# Mutating a minibinder against a DUF721 domain-containing protein

The target is a DUF721 domain-containing protein from Wenzhouxiangellaceae.

Target sequence: MEDKPERNLEQVASADRRLQKLIEAGRLFDRLDRLVQPTLPEPARGHIRVACIEGRCLVLAAGSPAWASRARLLADSVLETVNRQLPEPLEQTRVIVVESMAR

Starting binder: QDEIDELIELVAQYIKYKFVAAATHNGGNMSPSTKRKRIKSIFNELIEDDDEDDDDDEEEDEEEVFKEAFKAAIKKVRKLVKKAAKKQ

Structure prediction before any mutation:
């Protein structure tokens, strides 16, 4: 039976700093997104997600232009939720449309 | 092994969002060539690809530039993750 060394994922990260940054970023935004989902109205869940951060701007992804309009209405609430989790508060929100987001 | 696949999907989602955000920066009021350069810059920043500008004559629409950059980034991430998993 093969025993895997301790943490293959950490070994991957230490082997390539670029990969480590990508992994850390992906995990962060996935975590923030999962914290935001229950704060959304139930019909909006899975259609509006936390995507990334650009500078001091929180980027939200919406599955359609209609959901993007609704995301802009919810943006301040989402920003507030996200800012509770960050050491530096973000100042703005921005909504992009990314198809195939629904869960 | 499922952890590796989940990690790849997580990173792919993040890269996709970064590319889309770059392509729609300033409300999408960029020329196609400017959008292409921003996407390429994001790709190089995240992936550190030295495959510089040999393909400059690929003046295709923005969707094809985005898809190509995204596929290349995902392929590179998969390769790096597999290499690290085989290390030792």

Nothing here is measured in a laboratory: the structures and all effects on binding are computed predictions.

## Design 1: Q1E and L7F

The starting binder is the first baseline. Its Q1 has no stable target contact, while L7, in helix 1, rests against target I23.

With both mutations, the design ranks about the same, so neither is kept. F7 reaches target L9 and L19 as well as I23, and E1 grazes target K4. Binder V11 loses its contact with I23, however, so the larger ring may redistribute packing more than improve it.

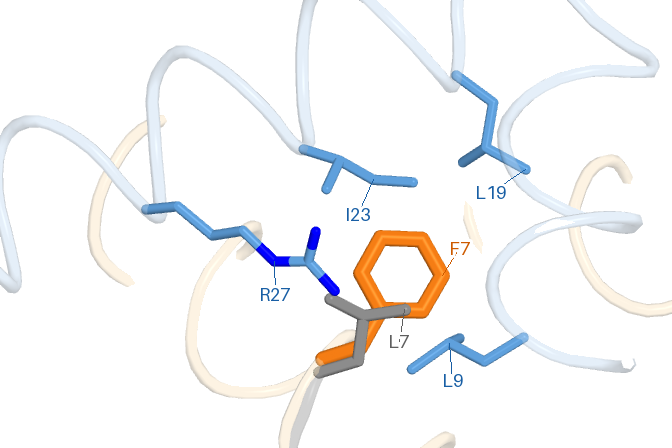
L7F beside target L9, L19, I23 and R27, with the old side chain gray, the new one orange and target residues blue. Only one of the repeated predictions is pictured each time, with dashes for its possible hydrogen bonds; the text goes by what most predictions agree on, which may be fewer bonds.

## Design 2: K16M

Binder K16, in helix 1, lies against target V98. Methionine offers a similarly flexible chain without the charge.

Predicted binding is essentially unchanged, and K16 stays. M16 also meets V98, which suggests that this contact depends on the nonpolar part of the side chain.

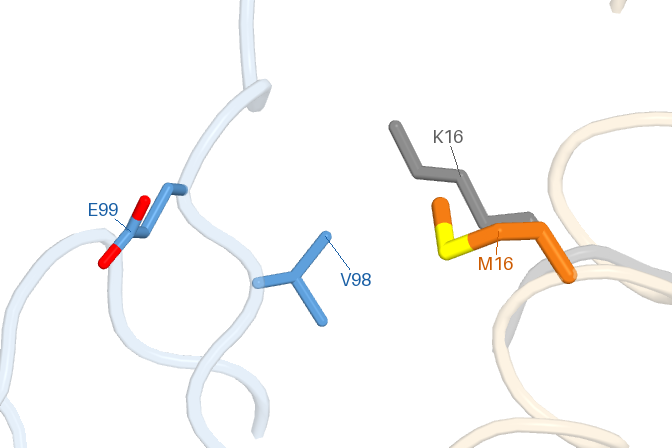
K16M next to target V98 and E99.

## Design 3: I15Y and A84E

Binder I15, in helix 1, has no consistent target partner, and A84, in helix 3, only brushes target V12. Both become larger and more polar.

The pair ranks worse and is dropped. The binder can no longer be placed reliably on the target, so there are no new contacts to interpret. Bulk at position 15 or a charge near V12 could be responsible.

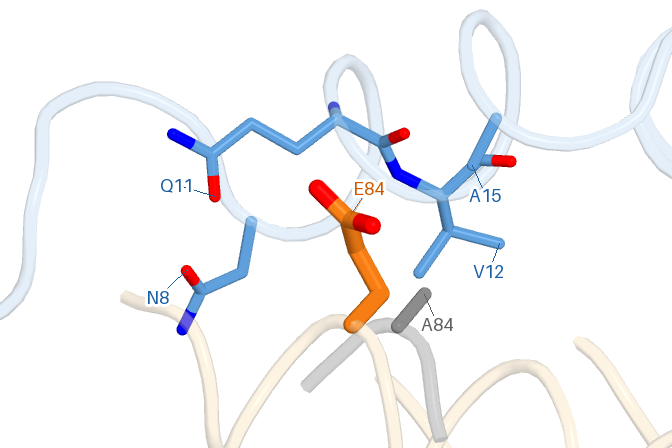
A84E, with the variant superimposed on the baseline pose, near target N8, Q11, V12 and A15.

## Design 4: I15R and A22K

These mutations add positive charges to binder helix 1, where I15 makes no lasting target contact and A22 lightly touches target E54.

Predicted binding is much weaker, with no dependable bound pose, and the baseline stands. Both designs that replace I15 lose ground, hinting that it supports the binder's own structure, but each carries another mutation that could be the cause.

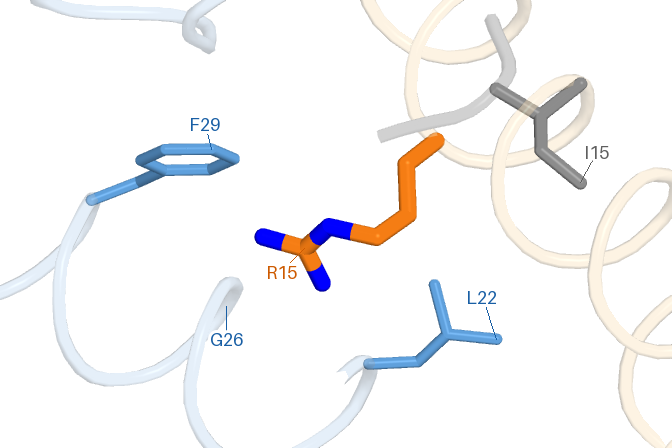
I15R with target L22, G26 and F29.

## Design 5: E48I

Binder E48, in the loop after helix 2, leans on target R18 and forms a salt bridge with it. Isoleucine removes the negative charge.

The mutation is predicted to be tolerated, with no gain, and is not retained. I48 has no steady contact with the target, so the salt bridge appears to contribute little, as is common for charge pairs that compete with water.

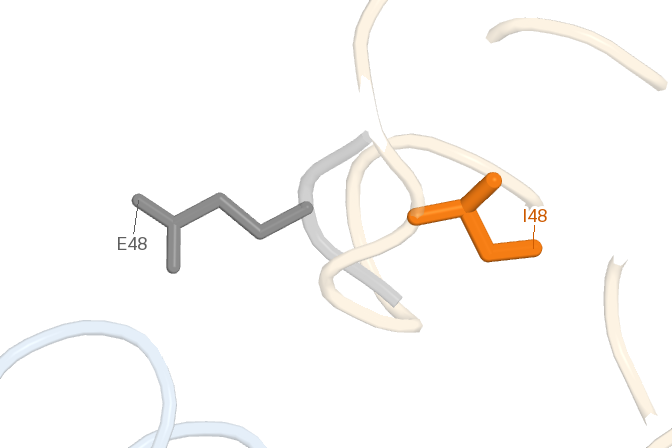
E48I, with the old binder superimposed on the new pose and no target residue near enough to draw.

## Design 6: A85F and Q88H

Binder A85 sits late in helix 3 and Q88 ends the chain. Neither engages the target consistently.

This design ranks level with the baseline and is set aside. F85 and H88 find no stable partners either, which probably explains why the added rings bring no benefit.

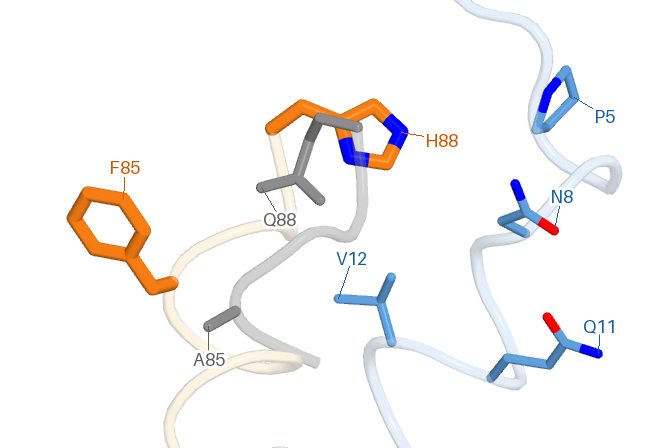
A85F and Q88H near target P5, N8, Q11 and V12.

## Design 7: Y17V and L80Y

Binder Y17, in helix 1, covers target A51, A61 and V98, while L80, in helix 3, meets target L19. One position loses an aromatic ring and the other gains one.

The predicted effect is negative, and both mutations are discarded. No reliable pose emerges. Valine may be too short to cover the patch under Y17, or tyrosine may fit poorly beside L19; the pair cannot separate these explanations.

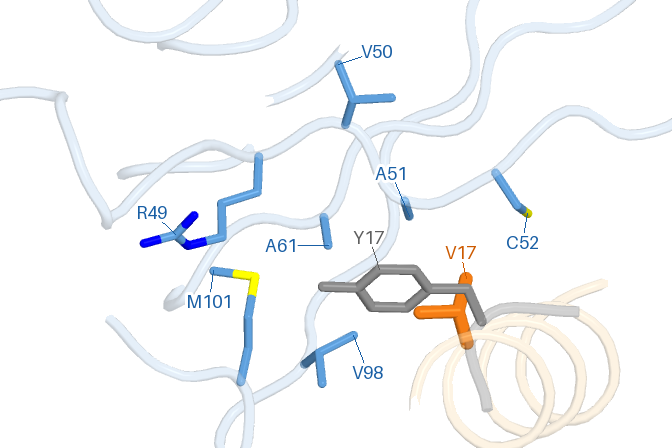
Y17V among target residues including A51, C52, A61 and V98.

## Design 8: I47L

Binder I47, in helix 2, just reaches target R18 and L22. Leucine is the same size but branches farther from the backbone.

The design ranks better and becomes the baseline. L47 still only skims those residues, so its own contacts do not explain the gain. Elsewhere, binder K18 adds a hydrogen bond to the backbone of target I53, and binder A21 settles against target I96. Leucine generally suits helices better than isoleucine and may subtly adjust how the binder sits.

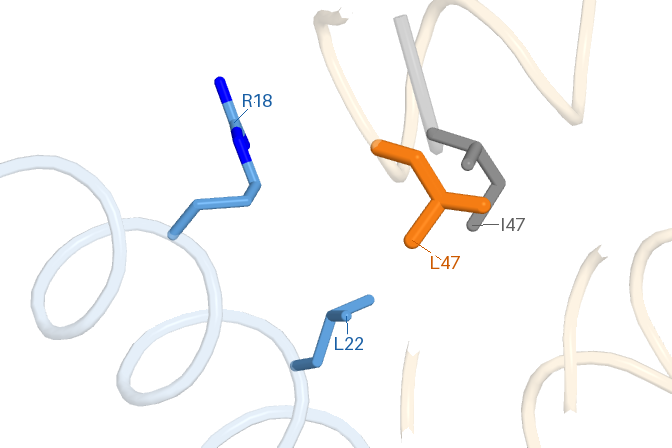
I47L beside target R18 and L22.

## Design 9: L46Q and Q88R

Binder L46, in helix 2, makes a hydrophobic contact with target L22. The terminal Q88 has no regular target partner.

Together, the mutations are predicted to be severely damaging and are rejected. Q46 loses hold of L22, and R88 remains unengaged. Binder F43 now meets L22 and binder N44 meets target R18, apparently without compensating. The polar replacement of L46 is the likelier cause, although it is not tested alone.

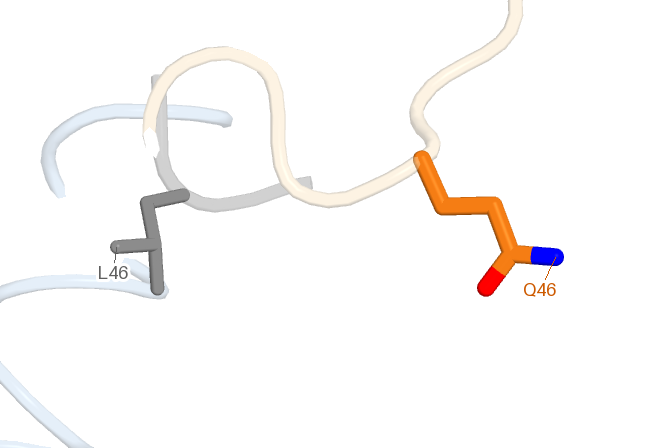
L46Q, with the old binder overlaid on the new pose and no target residue within drawing range.

## Design 10: T24V and H25Y

In the loop after helix 1, binder T24 hydrogen-bonds to target R94 through both backbone and side chain. Its neighbor H25 grazes the same arginine.

This design ranks far worse, leaving the baseline in place, and its bound pose is uncertain. Valine lacks threonine's hydroxyl and tyrosine is bulkier than histidine, so either could unsettle the loop.

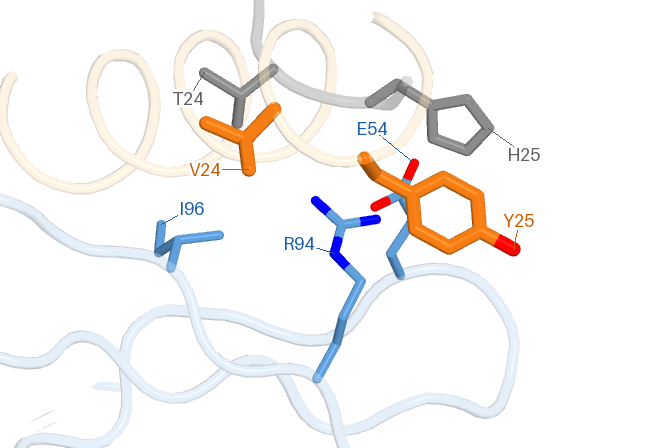
T24V and H25Y near target E54, R94 and I96.

## Design 11: Y17K and L46Q

Binder Y17 lies over target A51, A61 and V98, and binder L46 sits against target L22. Lysine introduces a charge and glutamine a polar amide.

Predicted binding is far weaker, no trustworthy pose is found, and the pair is dropped. Both mutations plausibly remove hydrophobic packing. Because L46Q also appears in the unfavorable design 9, the cost of Y17K itself is unknown.

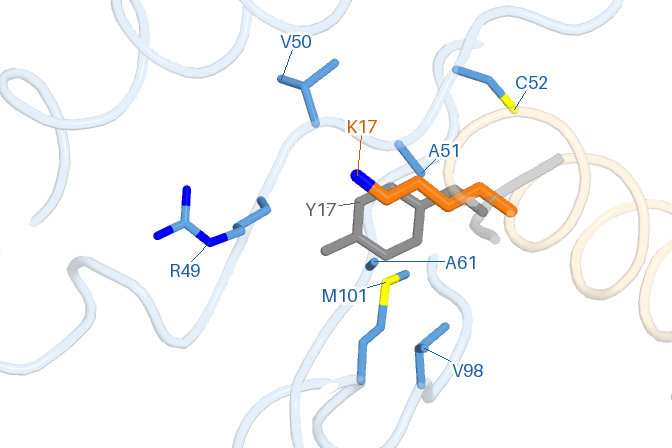
Y17K with surrounding target residues, including R49, A51, A61 and V98.

## Design 12: A21D

Near the end of helix 1, binder A21 touches target I96 and makes a backbone hydrogen bond to target R94. Aspartate places a negative charge here.

The predicted effect is neutral, so A21 remains. D21 forms a salt bridge with R94 and contacts target V59 and I96, but it also approaches the like-charged target E54. Binder T24 loses its hydrogen bonds to R94 as well. Gains and losses seem to cancel.

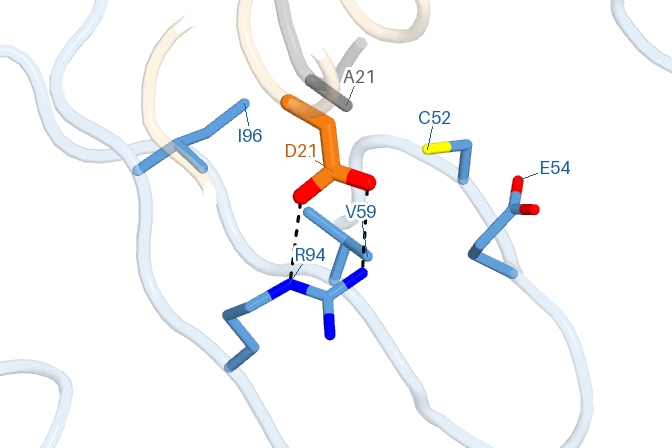
A21D among target C52, E54, V59, R94 and I96.

## Design 13: V11I and E48G

Binder V11, in helix 1, nestles against target L22 and I23. The binder's loop residue E48 rests on target R18, without a salt bridge in this baseline.

Predicted binding is stronger, and both mutations join I47L in the baseline. I11 keeps the same partners and may fill the space more fully with its extra carbon. G48 hardly touches R18, but binder E45 gains a backbone hydrogen bond to it, perhaps because glycine lets the loop rearrange. Either mutation, or both, could account for the improvement.

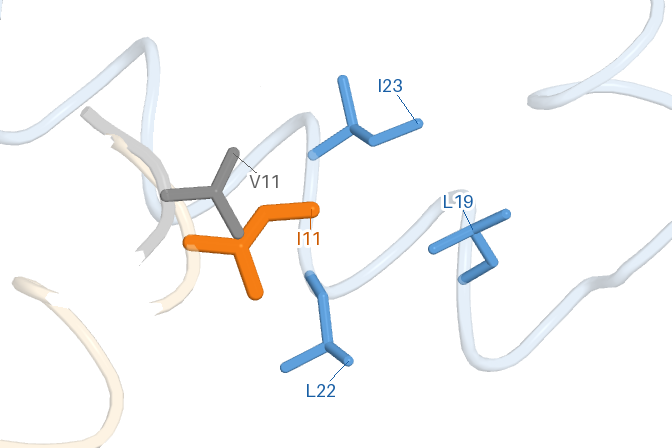
V11I against target L19, L22 and I23.

## Design 14: K18R and L80M

In helix 1, binder K18 contacts target C52 and hydrogen-bonds to the backbone of target I53. In helix 3, binder L80 now only brushes target D16 and L19.

The pair is predicted to be advantageous and is carried forward. Binder R18 keeps the C52 contact but lacks the hydrogen bond, while M80 lies along target A15, R18 and L19. Flexible, unbranched methionine may follow this helical surface better than leucine, though its effect cannot be separated from that of K18R.

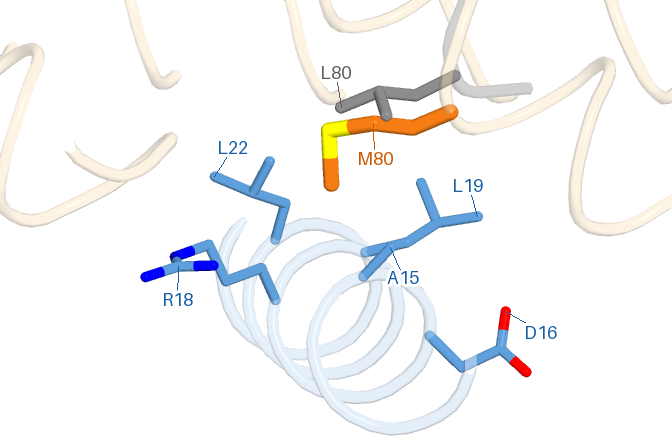
L80M alongside target A15, D16, R18, L19 and L22.

## Design 15: V20I

Binder V20, in helix 1, sits on I96 and V98 of a target strand. Isoleucine adds one carbon.

The ranking hardly moves, and V20 is retained. I20 has the same partners, suggesting that valine already covers this patch adequately.

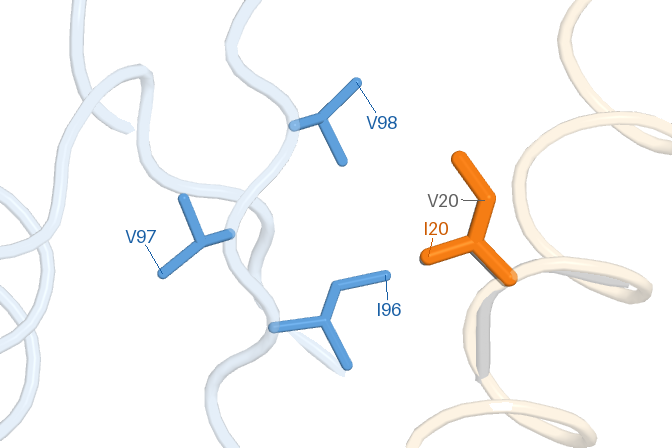
V20I over target I96, V97 and V98.

## Design 16: D2S and Y17F

Binder D2 begins helix 1 and has no stable target contact. Y17 spans target A51, A61 and V98, and phenylalanine removes only its hydroxyl.

Predicted binding stays about the same, as does the baseline. F17 preserves the ring's contacts and S2 remains unengaged. Elsewhere, binder L7 gains target L9 and binder A84 gains target V12, while binder K87 loses a salt bridge to target D16. The ring appears to matter more than its hydroxyl.

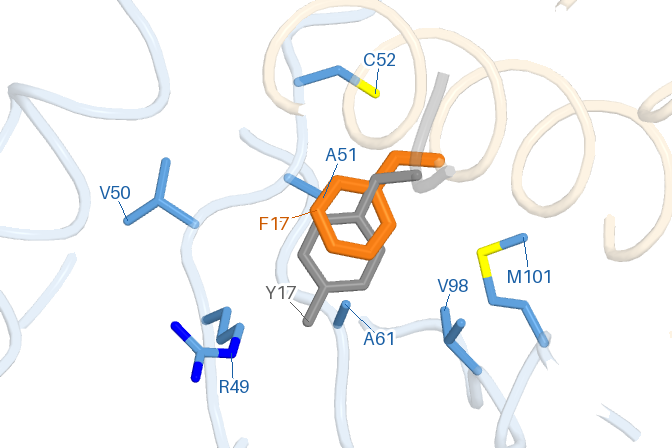
Y17F at the target patch that includes A51, A61 and V98.

## Design 17: L46W

Binder L46 presses against target L22 from helix 2. Tryptophan keeps the position hydrophobic but is much larger.

The predicted effect is strongly negative, and leucine stays. W46 touches target K21 and L22, and helix 1 adds contacts with target G26 and R27, while binder T24 loses target I96. The large ring may shift the binder into a poorer overall fit. Added contacts need not mean a better design.

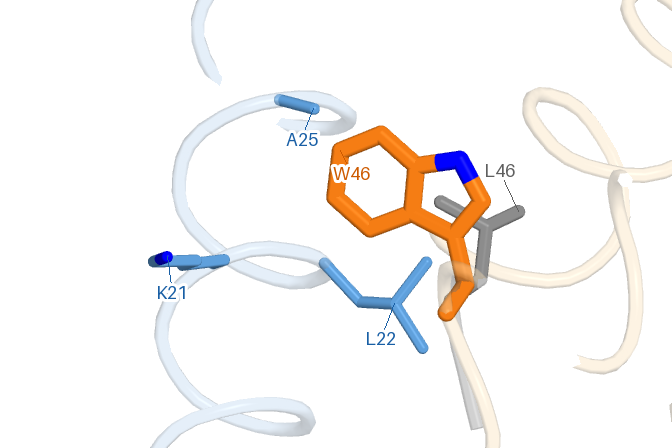
L46W beside target K21, L22 and A25.

## Design 18: I11K

Binder I11 fits against the nonpolar target residues L22 and I23. Lysine brings a longer chain with a charged tip.

The design ranks far below the baseline and is discarded. K11 reaches target L19 as well as L22 and I23, but binder L7 loses its contact with I23. The likely penalty is placing a charge among hydrophobic side chains that cannot replace its interactions with water.

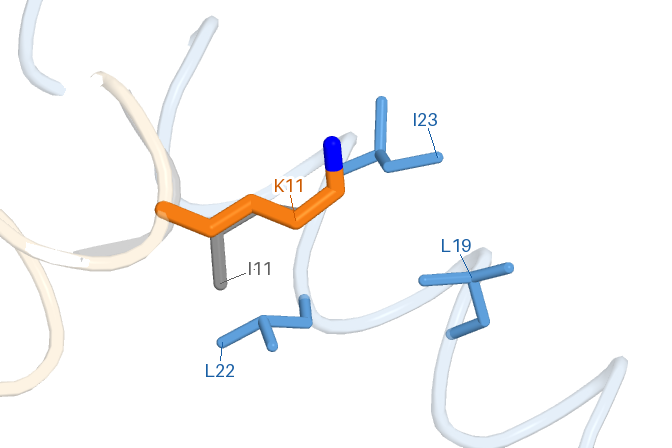
I11K facing target L19, L22 and I23.

## Design 19: Y17F and K87R

Binder Y17 rests on target A51, A61 and V98. At the end of helix 3, binder K87 contacts target V12 and D16, forming a salt bridge with the latter.

These mutations are predicted to be tolerated but bring no advantage, so they are not adopted. F17 again keeps the ring's partners. R87 makes no lasting contact, while binder A84 picks up V12, suggesting that the K87 salt bridge is dispensable.

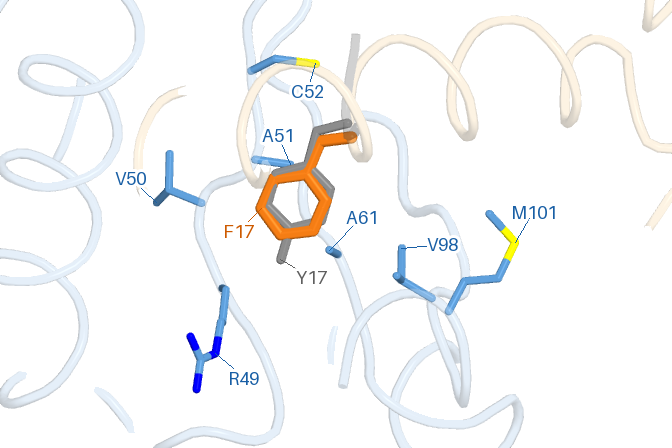
Y17F with nearby target residues, including A51, C52, A61 and V98.

## The final design: V11I, K18R, I47L, E48G and L80M

Design 14 is the best overall, combining its mutations with those of designs 8 and 13. It ranks far better than the starting binder, and its interface is predicted with confidence.

Final sequence: QDEIDELIELIAQYIKYRFVAAATHNGGNMSPSTKRKRIKSIFNELLGDDDEDDDDDEEEDEEEVFKEAFKAAIKKVRKMVKKAAKKQ

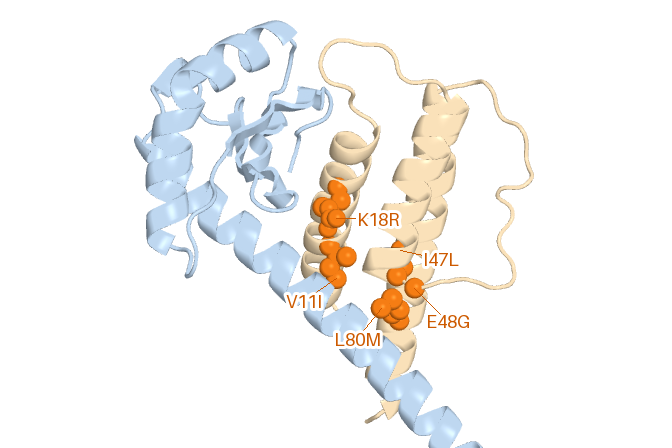
The final complex, with the target pale blue, the binder pale orange and side chains that differ from the start as orange spheres.

## What the predictions favor for this target

The predictions favor a largely hydrophobic interface carried by binder helix 1. Its L7, I11 and Y14 cover the target helix around L22 and I23, while Y17, V20 and A21 cover target strand residues A51, A61, I96 and V98. Position 11 suits a branched nonpolar side chain, position 17 an aromatic ring, and position 20 valine or isoleucine. Binder R18 rests on target C52, and the backbones of binder A21 and T24 hydrogen-bond to target R94.

On the binder's other helices, the favored combination has leucine at 46 against target L22 and methionine at 80 along target A15, R18 and L19, with leucine at 47 and glycine in the loop at 48. Salt bridges from binder positions 21, 48 and 87 seem to add little.

The clearest things to avoid are lysine at binder position 11 and tryptophan at 46. Paired mutations also caution against glutamine at 46, losing the ring at 17, replacing I15, or altering T24 and H25 together. Overall, the predictions favor side chains that match the local size and polarity of the target surface.